Nanobody substitutions against a HigA family antidote protein

The target is a bacterial addiction module antidote protein of the HigA family: MVTAHALAIDLRVPAPRINDIVRERRSITPDTALRLARYFGTTPQFWLNLQSSFDLRKAEREVGDKVAKEVRPMSRAA

The starting nanobody binder, numbered sequentially along its chain, is: EVQLVESGGGVVQPGGSLRLSCVASRIIPNMNLMAWYRQTPGNQRDWLATIFPKDVTIYADSVKGRFTVSRDNAKNTVYLQMNSLRPEDTALYYCRDYEYDYWGQGTLVTVSS

The two are predicted to dock like this:
Amino acid sequence: MVTAHALAIDLRVPAPRINDIVRERRSITPDTALRLARYFGTTPQFWLNLQSSFDLRKAEREVGDKVAKEVRPMSRAA
Amino acid sequence: EVQLVESGGGVVQPGGSLRLSCVASRIIPNMNLMAWYRQTPGNQRDWLATIFPKDVTIYADSVKGRFTVSRDNAKNTVYLQMNSLRPEDTALYYCRDYEYDYWGQGTLVTVSS
Repeated sequence: MVTAHALAIDLRVPAPRINDIVRERRSITPDTALRLARYFGTTPQFWLNLQSSFDLRKAEREVGDKVAKEVRPMSRAA
Repeated sequence: EVQLVESGGGVVQPGGSLRLSCVASRIIPNMNLMAWYRQTPGNQRDWLATIFPKDVTIYADSVKGRFTVSRDNAKNTVYLQMNSLRPEDTALYYCRDYEYDYWGQGTLVTVSS
């Protein structure tokens, strides 16, 4: 019923925005999160939490080993 | 433990239909944002469709008009109805939960005469 194009129109965002988001080619910005939340009846935080989880997983895949080699855990003296 | 289980794959002739099911674990409270993907050997997973809150659905151009996603929250299940199947639809089909980033193990669909 609702197309990606129609959804983008209703959200007042550029037409390719929704496809790019579901394909993970574009981040969900706070502005887009506010629009999605209003449209779907969710919180804006729901959408931003999705983005944060995605970003963290991507970072772990891409730089996790480098970070593990470069940054030592903090030690505290007793 | 397995969080999402796909089923319903099999062998069908071109032009045939199949309905795939994706059952979510009782531990997953809601299926607010779910998707279907497929993968052929040696390739990345291809996005097919996403179902949003309030059952809004969007589709990739390659499957628009032939595939339909639906959700039954009482059964913790998302469906992919596949009609007018073609040999190029042969793939391993996955469901995905965006909220918790879970994937199923996949169900194989083969379209051949």

All structures and binding outcomes here are computational estimates, and none has been measured.

1. With the starting design as the template, what does P53->I in the binder's CDR2 do? Prediction: binding is reduced. P53 rests against target F40, whereas the variant has no reliable bound structure. Isoleucine is also nonpolar, so the loop may depend on proline's compact ring or its restraint of the backbone. The template stays.

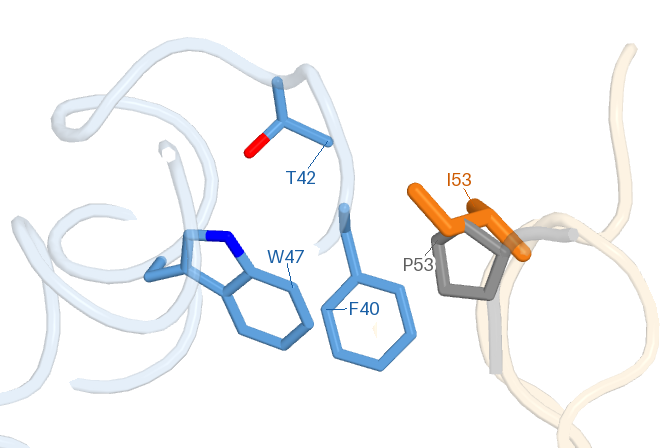
P53->I is shown near target F40, T42 and W47, with the old side chain gray, the new one orange and target residues blue. Dashes in these pictures mark polar contacts in a single prediction; the text follows the consensus of the predictions, so the two can differ.

2. What happens when N32->H in CDR1 accompanies P53->I and I58->P in CDR2? Prediction: the effect is strongly negative. In the template, binder N32 meets target F46, P53 meets F40, and I58 lies against A4 and V22. The variant cannot be placed with confidence. P53->I is already unfavorable alone, and proline at 58 could distort the backbone, but the added damage cannot be divided between the other two substitutions.

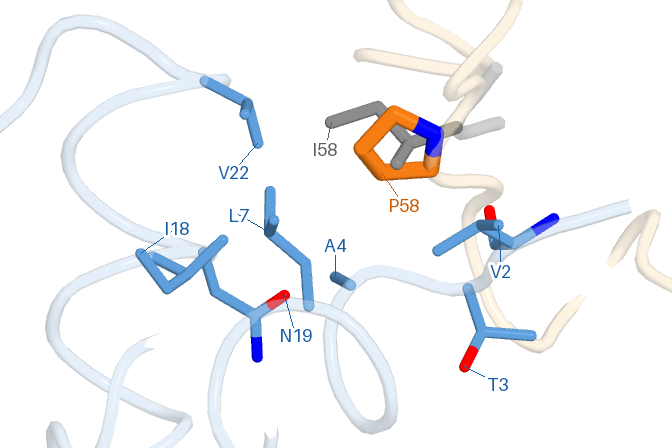
I58->P is shown with target residues including A4, L7 and V22.

3. How does the binder respond to L33->F in CDR1? Prediction: binding is improved. L33 contacts target W47, while F33 reaches both W47 and L50, suggesting that the broad ring covers this hydrophobic helix face more fully. Elsewhere, binder P53 gains contact with target W47, and framework Y37 forms hydrogen bonds to target E24 and the V22 backbone. This variant becomes the template.

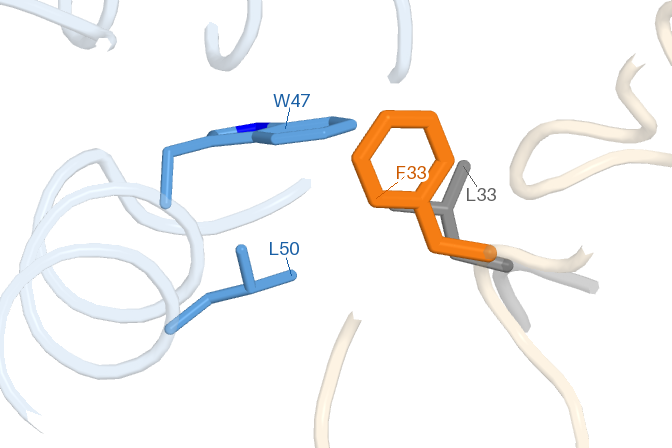
L33->F is shown beside target W47 and L50.

4. What follows from combining N30->S in CDR1, Y59->F in CDR2 and Y100->G in CDR3? Prediction: the effect is positive. Binder N30 has no steady contact, and S30 only grazes target F46 and L50. F59 lies on target M1 as tyrosine did. Y100 brushes target R57, and G100 brushes both F54 and R57. Binder E99 gains a backbone hydrogen bond with target F54, although D101 loses its packing and salt bridge with R57. Glycine may let CDR3 settle differently, but no substitution is isolated. All three enter the template.

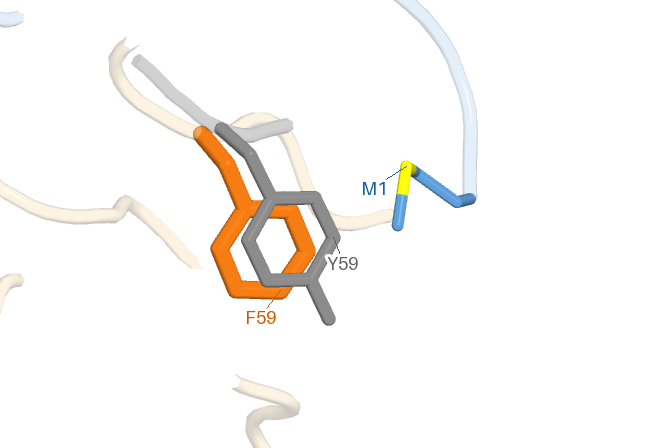
Y59->F is shown beside target M1.

5. How does a variant with P29->Q in CDR1, P53->F in CDR2 and Y98->M in CDR3 fare? Prediction: binding is greatly reduced, and no dependable complex emerges. In the template, binder P29 skims target F46, and P53 sits against target F40, T42 and W47. Binder Y98 packs against target V22 and E24 and hydrogen-bonds to the V22 backbone. Methionine lacks tyrosine's hydroxyl, and phenylalanine may crowd the proline site, but these possibilities remain unseparated.

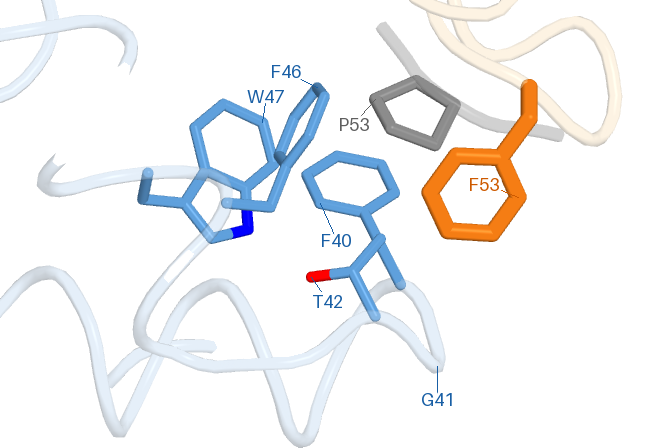
P53->F is shown with target residues including F40, T42 and W47.

6. What is the result of K54->I and F59->L in CDR2 with E99->Y in CDR3? Prediction: the effect is negative. Binder position 54 loses its faint contact with target F40, while L59 keeps M1. Y99 packs along target L50, S53 and F54, but lacks the hydrogen bonds that E99 makes to S53 and the F54 backbone. Binder Y37 also loses its bond to target V22. The extra packing may not repay these polar losses, though the substitutions are only assessed together.

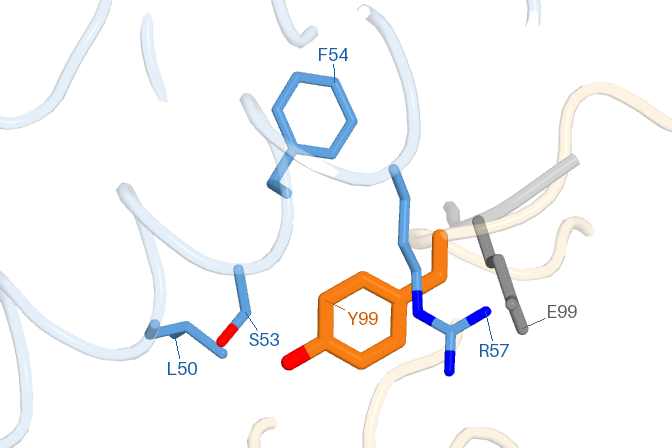
E99->Y is shown near target L50, S53, F54 and R57, with the old binder superimposed on the new pose.

7. What does T50->L in CDR2 do alone? Prediction: binding is sharply reduced. Binder T50 nestles against target V22, but the leucine variant yields no trustworthy arrangement. A hydrophobic neighbor evidently does not guarantee a place for leucine, whose forked end may fit poorly here. The template keeps threonine.

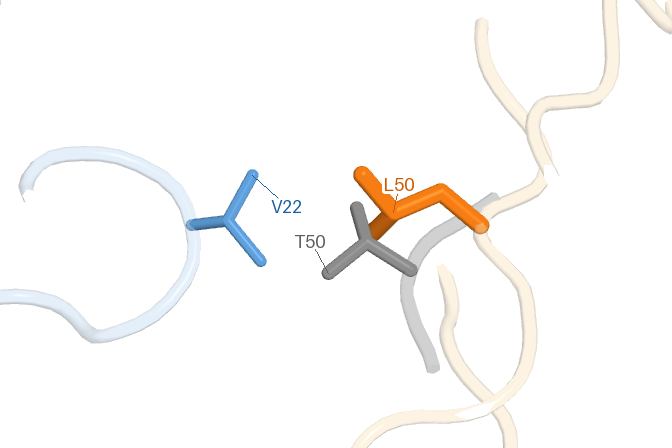
T50->L is shown beside target V22.

8. How do S30->G and F33->K in CDR1 combine with D101->A in CDR3? Prediction: the effect is strongly negative. G30 loses serine's light contacts. K33 merely grazes target I21 and L50, giving up the packing of F33 on W47 and L50. A101 keeps target F54 and a backbone hydrogen bond to R61, but loses packing against K58 and R61. Binder Y37 and Y98 both lose their bonds to the target V22 backbone. A charge on the hydrophobic patch is a plausible cause, though not an isolated one.

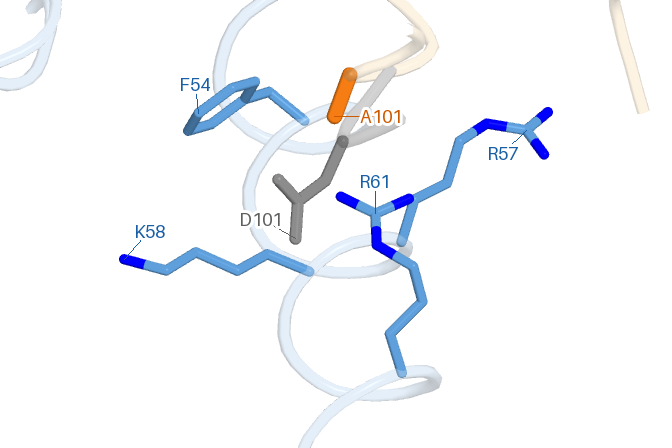
D101->A is shown near target F54, R57, K58 and R61.

9. What comes of F52->W in CDR2? Prediction: binding is greatly reduced. Binder F52 contacts target L7, V22 and F40, and tryptophan keeps these while adding target I18, L36 and W47. However, binder Y37 loses its hydrogen bond to target E24, Y98 loses its packing there, and I58 leaves V22 while gaining L7. The larger ring may reach deeper at the cost of shifting its neighbors, so more contacts at one position need not mean a better interface.

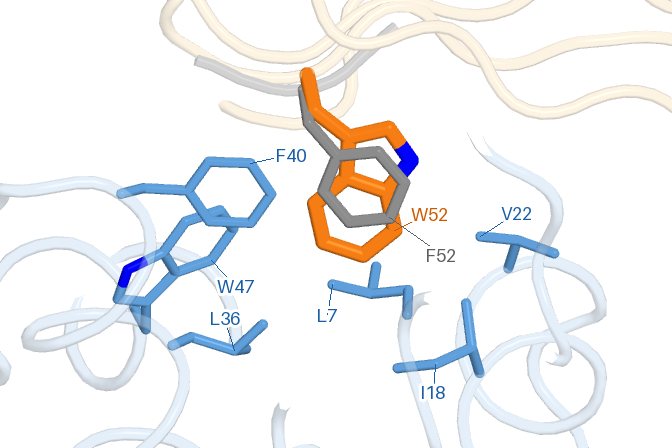
F52->W is shown among target L7, I18, V22, L36, F40 and W47.

10. What happens with F52->I and F59->V in CDR2 plus D101->Y in CDR3? Prediction: binding is essentially unchanged. I52 keeps target F40, trading L7 and V22 for W47. V59 keeps target M1 and adds a backbone hydrogen bond with V2. Y101 adds packing on target R57 but lacks the backbone bond to R61. Binder F33, T50 and P53 lose contact with target W47, V22 and F40, respectively. Gains and losses may cancel, and the template stays.

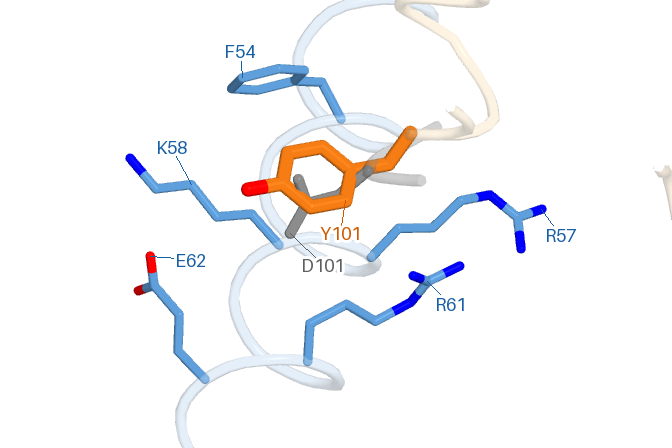
D101->Y is shown with target residues including F54, R57, K58 and R61.

11. How does D101->Q in CDR3 fare by itself? Prediction: the effect is negative. Binder D101 lies against target F54, K58 and R61, with a backbone hydrogen bond to R61. Q101 instead packs and hydrogen-bonds at target S53 and R57, while binder E99 loses its backbone bond with F54. Glutamine may draw the loop into a less favorable position. It also removes a negative charge near basic residues, though charge need not be the whole explanation, since tyrosine is tolerated in combination.

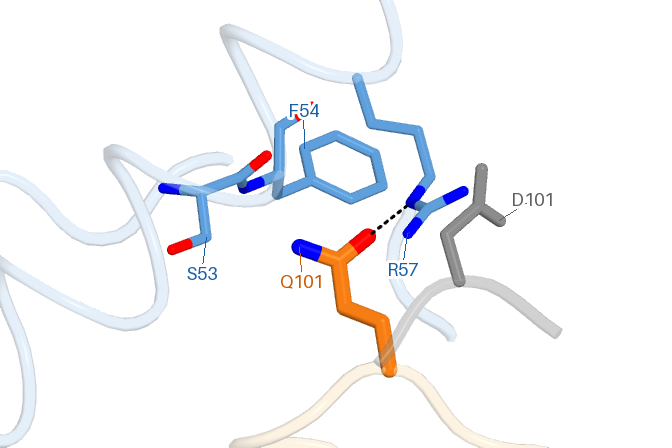
D101->Q is shown near target S53, F54 and R57, with the old binder superimposed on the new pose.

12. What results from F33->P in CDR1 with T57->E and I58->L in CDR2? Prediction: binding is severely reduced, leaving no credible docked model. In the template, binder F33 covers target W47 and L50, T57 pairs its backbone with target V2, and I58 contacts target T3, A4 and V22. Proline removes the aromatic ring and may strain CDR1, while the other substitutions could disturb the fit to the target's N-terminus. Their individual effects are unknown.

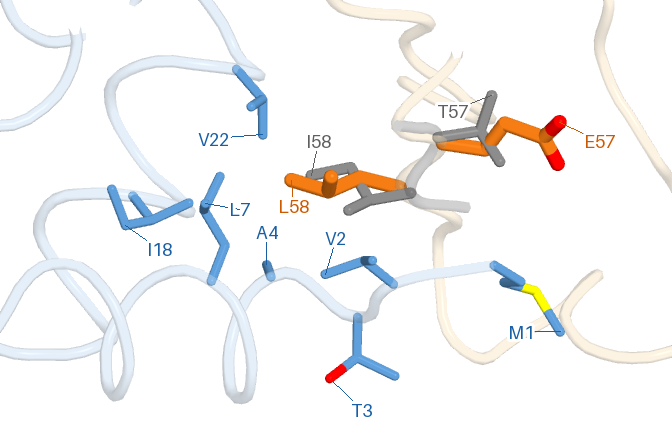
I58->L and T57->E are shown with target residues including V2, T3, A4 and V22.

13. What does Y102->P in CDR3 do? Prediction: binding is improved. Binder Y102 only brushes target R61, and proline has no lasting contact. Elsewhere, binder G100 gains a backbone hydrogen bond to target R61, F33 reaches F46, and I58 reaches V2, while D101 leaves F54. The benefit appears indirect, perhaps because proline holds CDR3 in a suitable shape. This variant becomes the template.

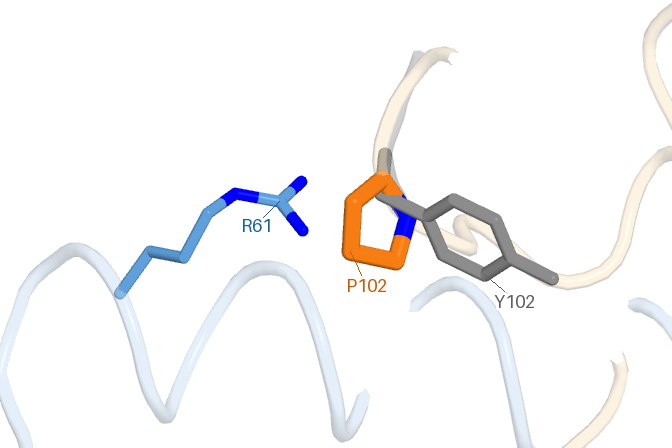
Y102->P is shown near target R61.

14. How does P29->Y in CDR1 combine with T50->R and K54->R in CDR2? Prediction: the net effect is neutral. Binder Y29 touches target F46 more lightly than proline, and R54 remains peripheral near F40. R50 keeps contact with target V22, hydrogen-bonds to its backbone and forms a salt bridge with E24. Meanwhile, binder F33 loses target F46, and I58 loses V2 and V22. Position 50 can therefore hold a long side chain in this combination, perhaps because arginine is flexible and finds polar partners unavailable to leucine. The template stays.

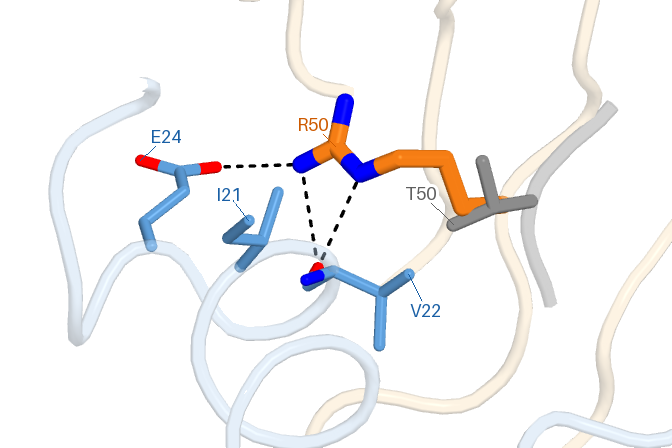
T50->R is shown near target I21, V22 and E24.

15. What is the effect of T57->I in CDR2? Prediction: binding is about the same. The backbone hydrogen bond between binder T57 and target V2 gives way to a glancing contact. That bond seems dispensable here, and isoleucine, which shares threonine's branching near the backbone, offers no clear advantage. Threonine is retained.

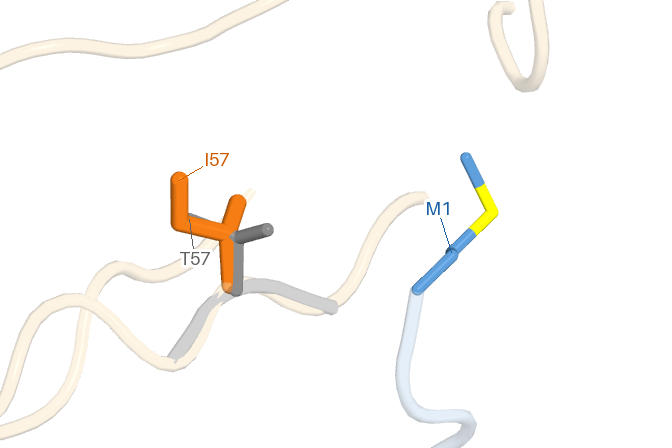
T57->I is shown near target M1.

16. What happens when P29->F in CDR1 and E99->W in CDR3 join T57->I? Prediction: the effect is strongly negative. Binder F29 barely reaches target F46, and I57 again lacks the bond to V2. W99 still contacts target L50 and S53, but loses the backbone hydrogen bonds of E99 to F54 and R57 and its salt bridge with R57. Binder F33 and I58 also lose some packing. Since T57->I alone is neutral, suspicion falls on the other substitutions or the combination. The polar losses echo those with E99->Y.

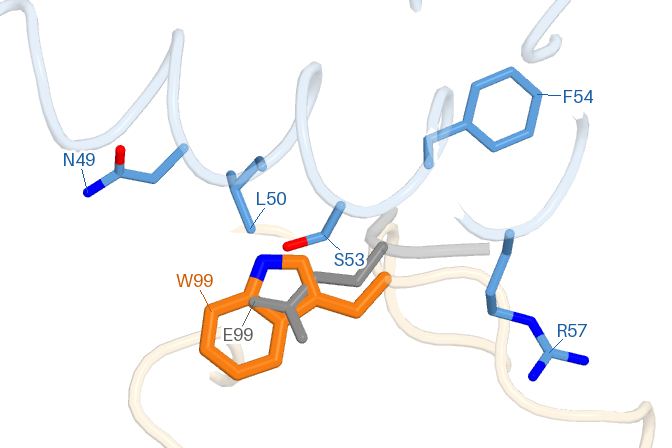
E99->W is shown with target residues including L50, S53, F54 and R57.

17. How does the binder respond to N32->S in CDR1? Prediction: binding is effectively unchanged. Both small polar side chains only skim target F46. Binder E99 gains a backbone hydrogen bond to target S53, while P29 loses its packing on F46. Position 32 appears to contribute little with either residue, and the template stays.

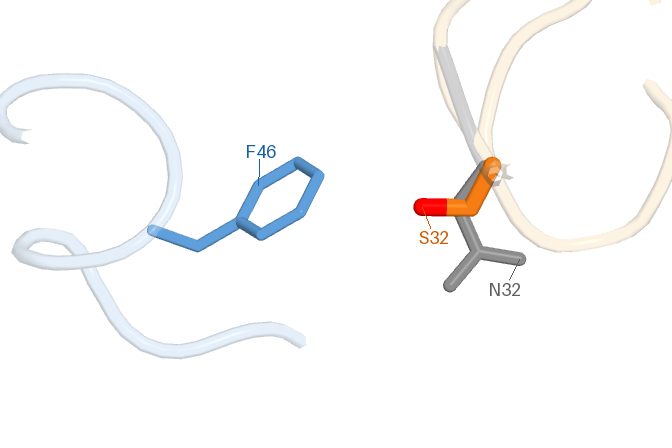
N32->S is shown beside target F46.

The best design is variant 13, carrying N30->S, L33->F, Y59->F, Y100->G and Y102->P. Its modelled interface is confident, and its predicted binding is greatly improved over the start. Its sequence is: EVQLVESGGGVVQPGGSLRLSCVASRIIPSMNFMAWYRQTPGNQRDWLATIFPKDVTIFADSVKGRFTVSRDNAKNTVYLQMNSLRPEDTALYYCRDYEGDPWGQGTLVTVSS

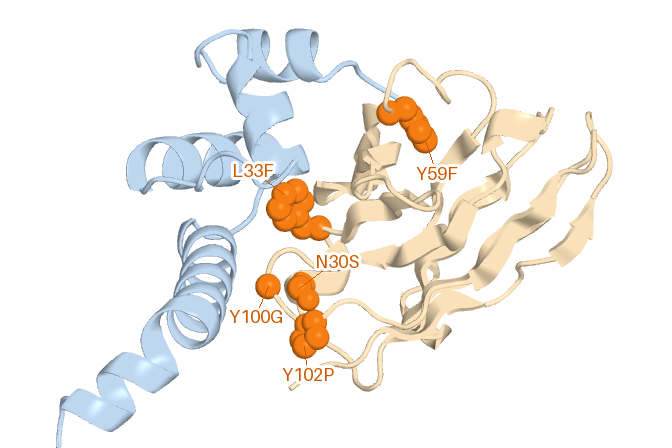
The whole final complex is shown with the target pale blue, the binder pale orange and side chains that differ from the start as orange spheres.

The predictions favor well-fitted hydrophobic side chains at the center of this interface: binder F33 on target F46, W47 and L50, F52 on target L7, V22 and F40, and compact P53 on target F40, T42 and W47. Binder W47, T50 and I58 surround target V22, while I58 and F59 also cover the target's N-terminus.

Around this core, the models favor polar partners. Binder Y37 and Y98 hydrogen-bond to the target V22 backbone, R96 pairs with target E24, and acidic E99 and D101 pair with target R57. Glycine at binder position 100 and proline at 102 appear to suit the CDR3 backbone as it passes target F54, R57 and R61.

The predictions argue against leucine at binder position 50, tryptophan at 52, isoleucine at 53 and glutamine at 101. Lysine or proline at 33 and aromatic residues at 99 also look unfavorable, although that evidence comes only from combined substitutions.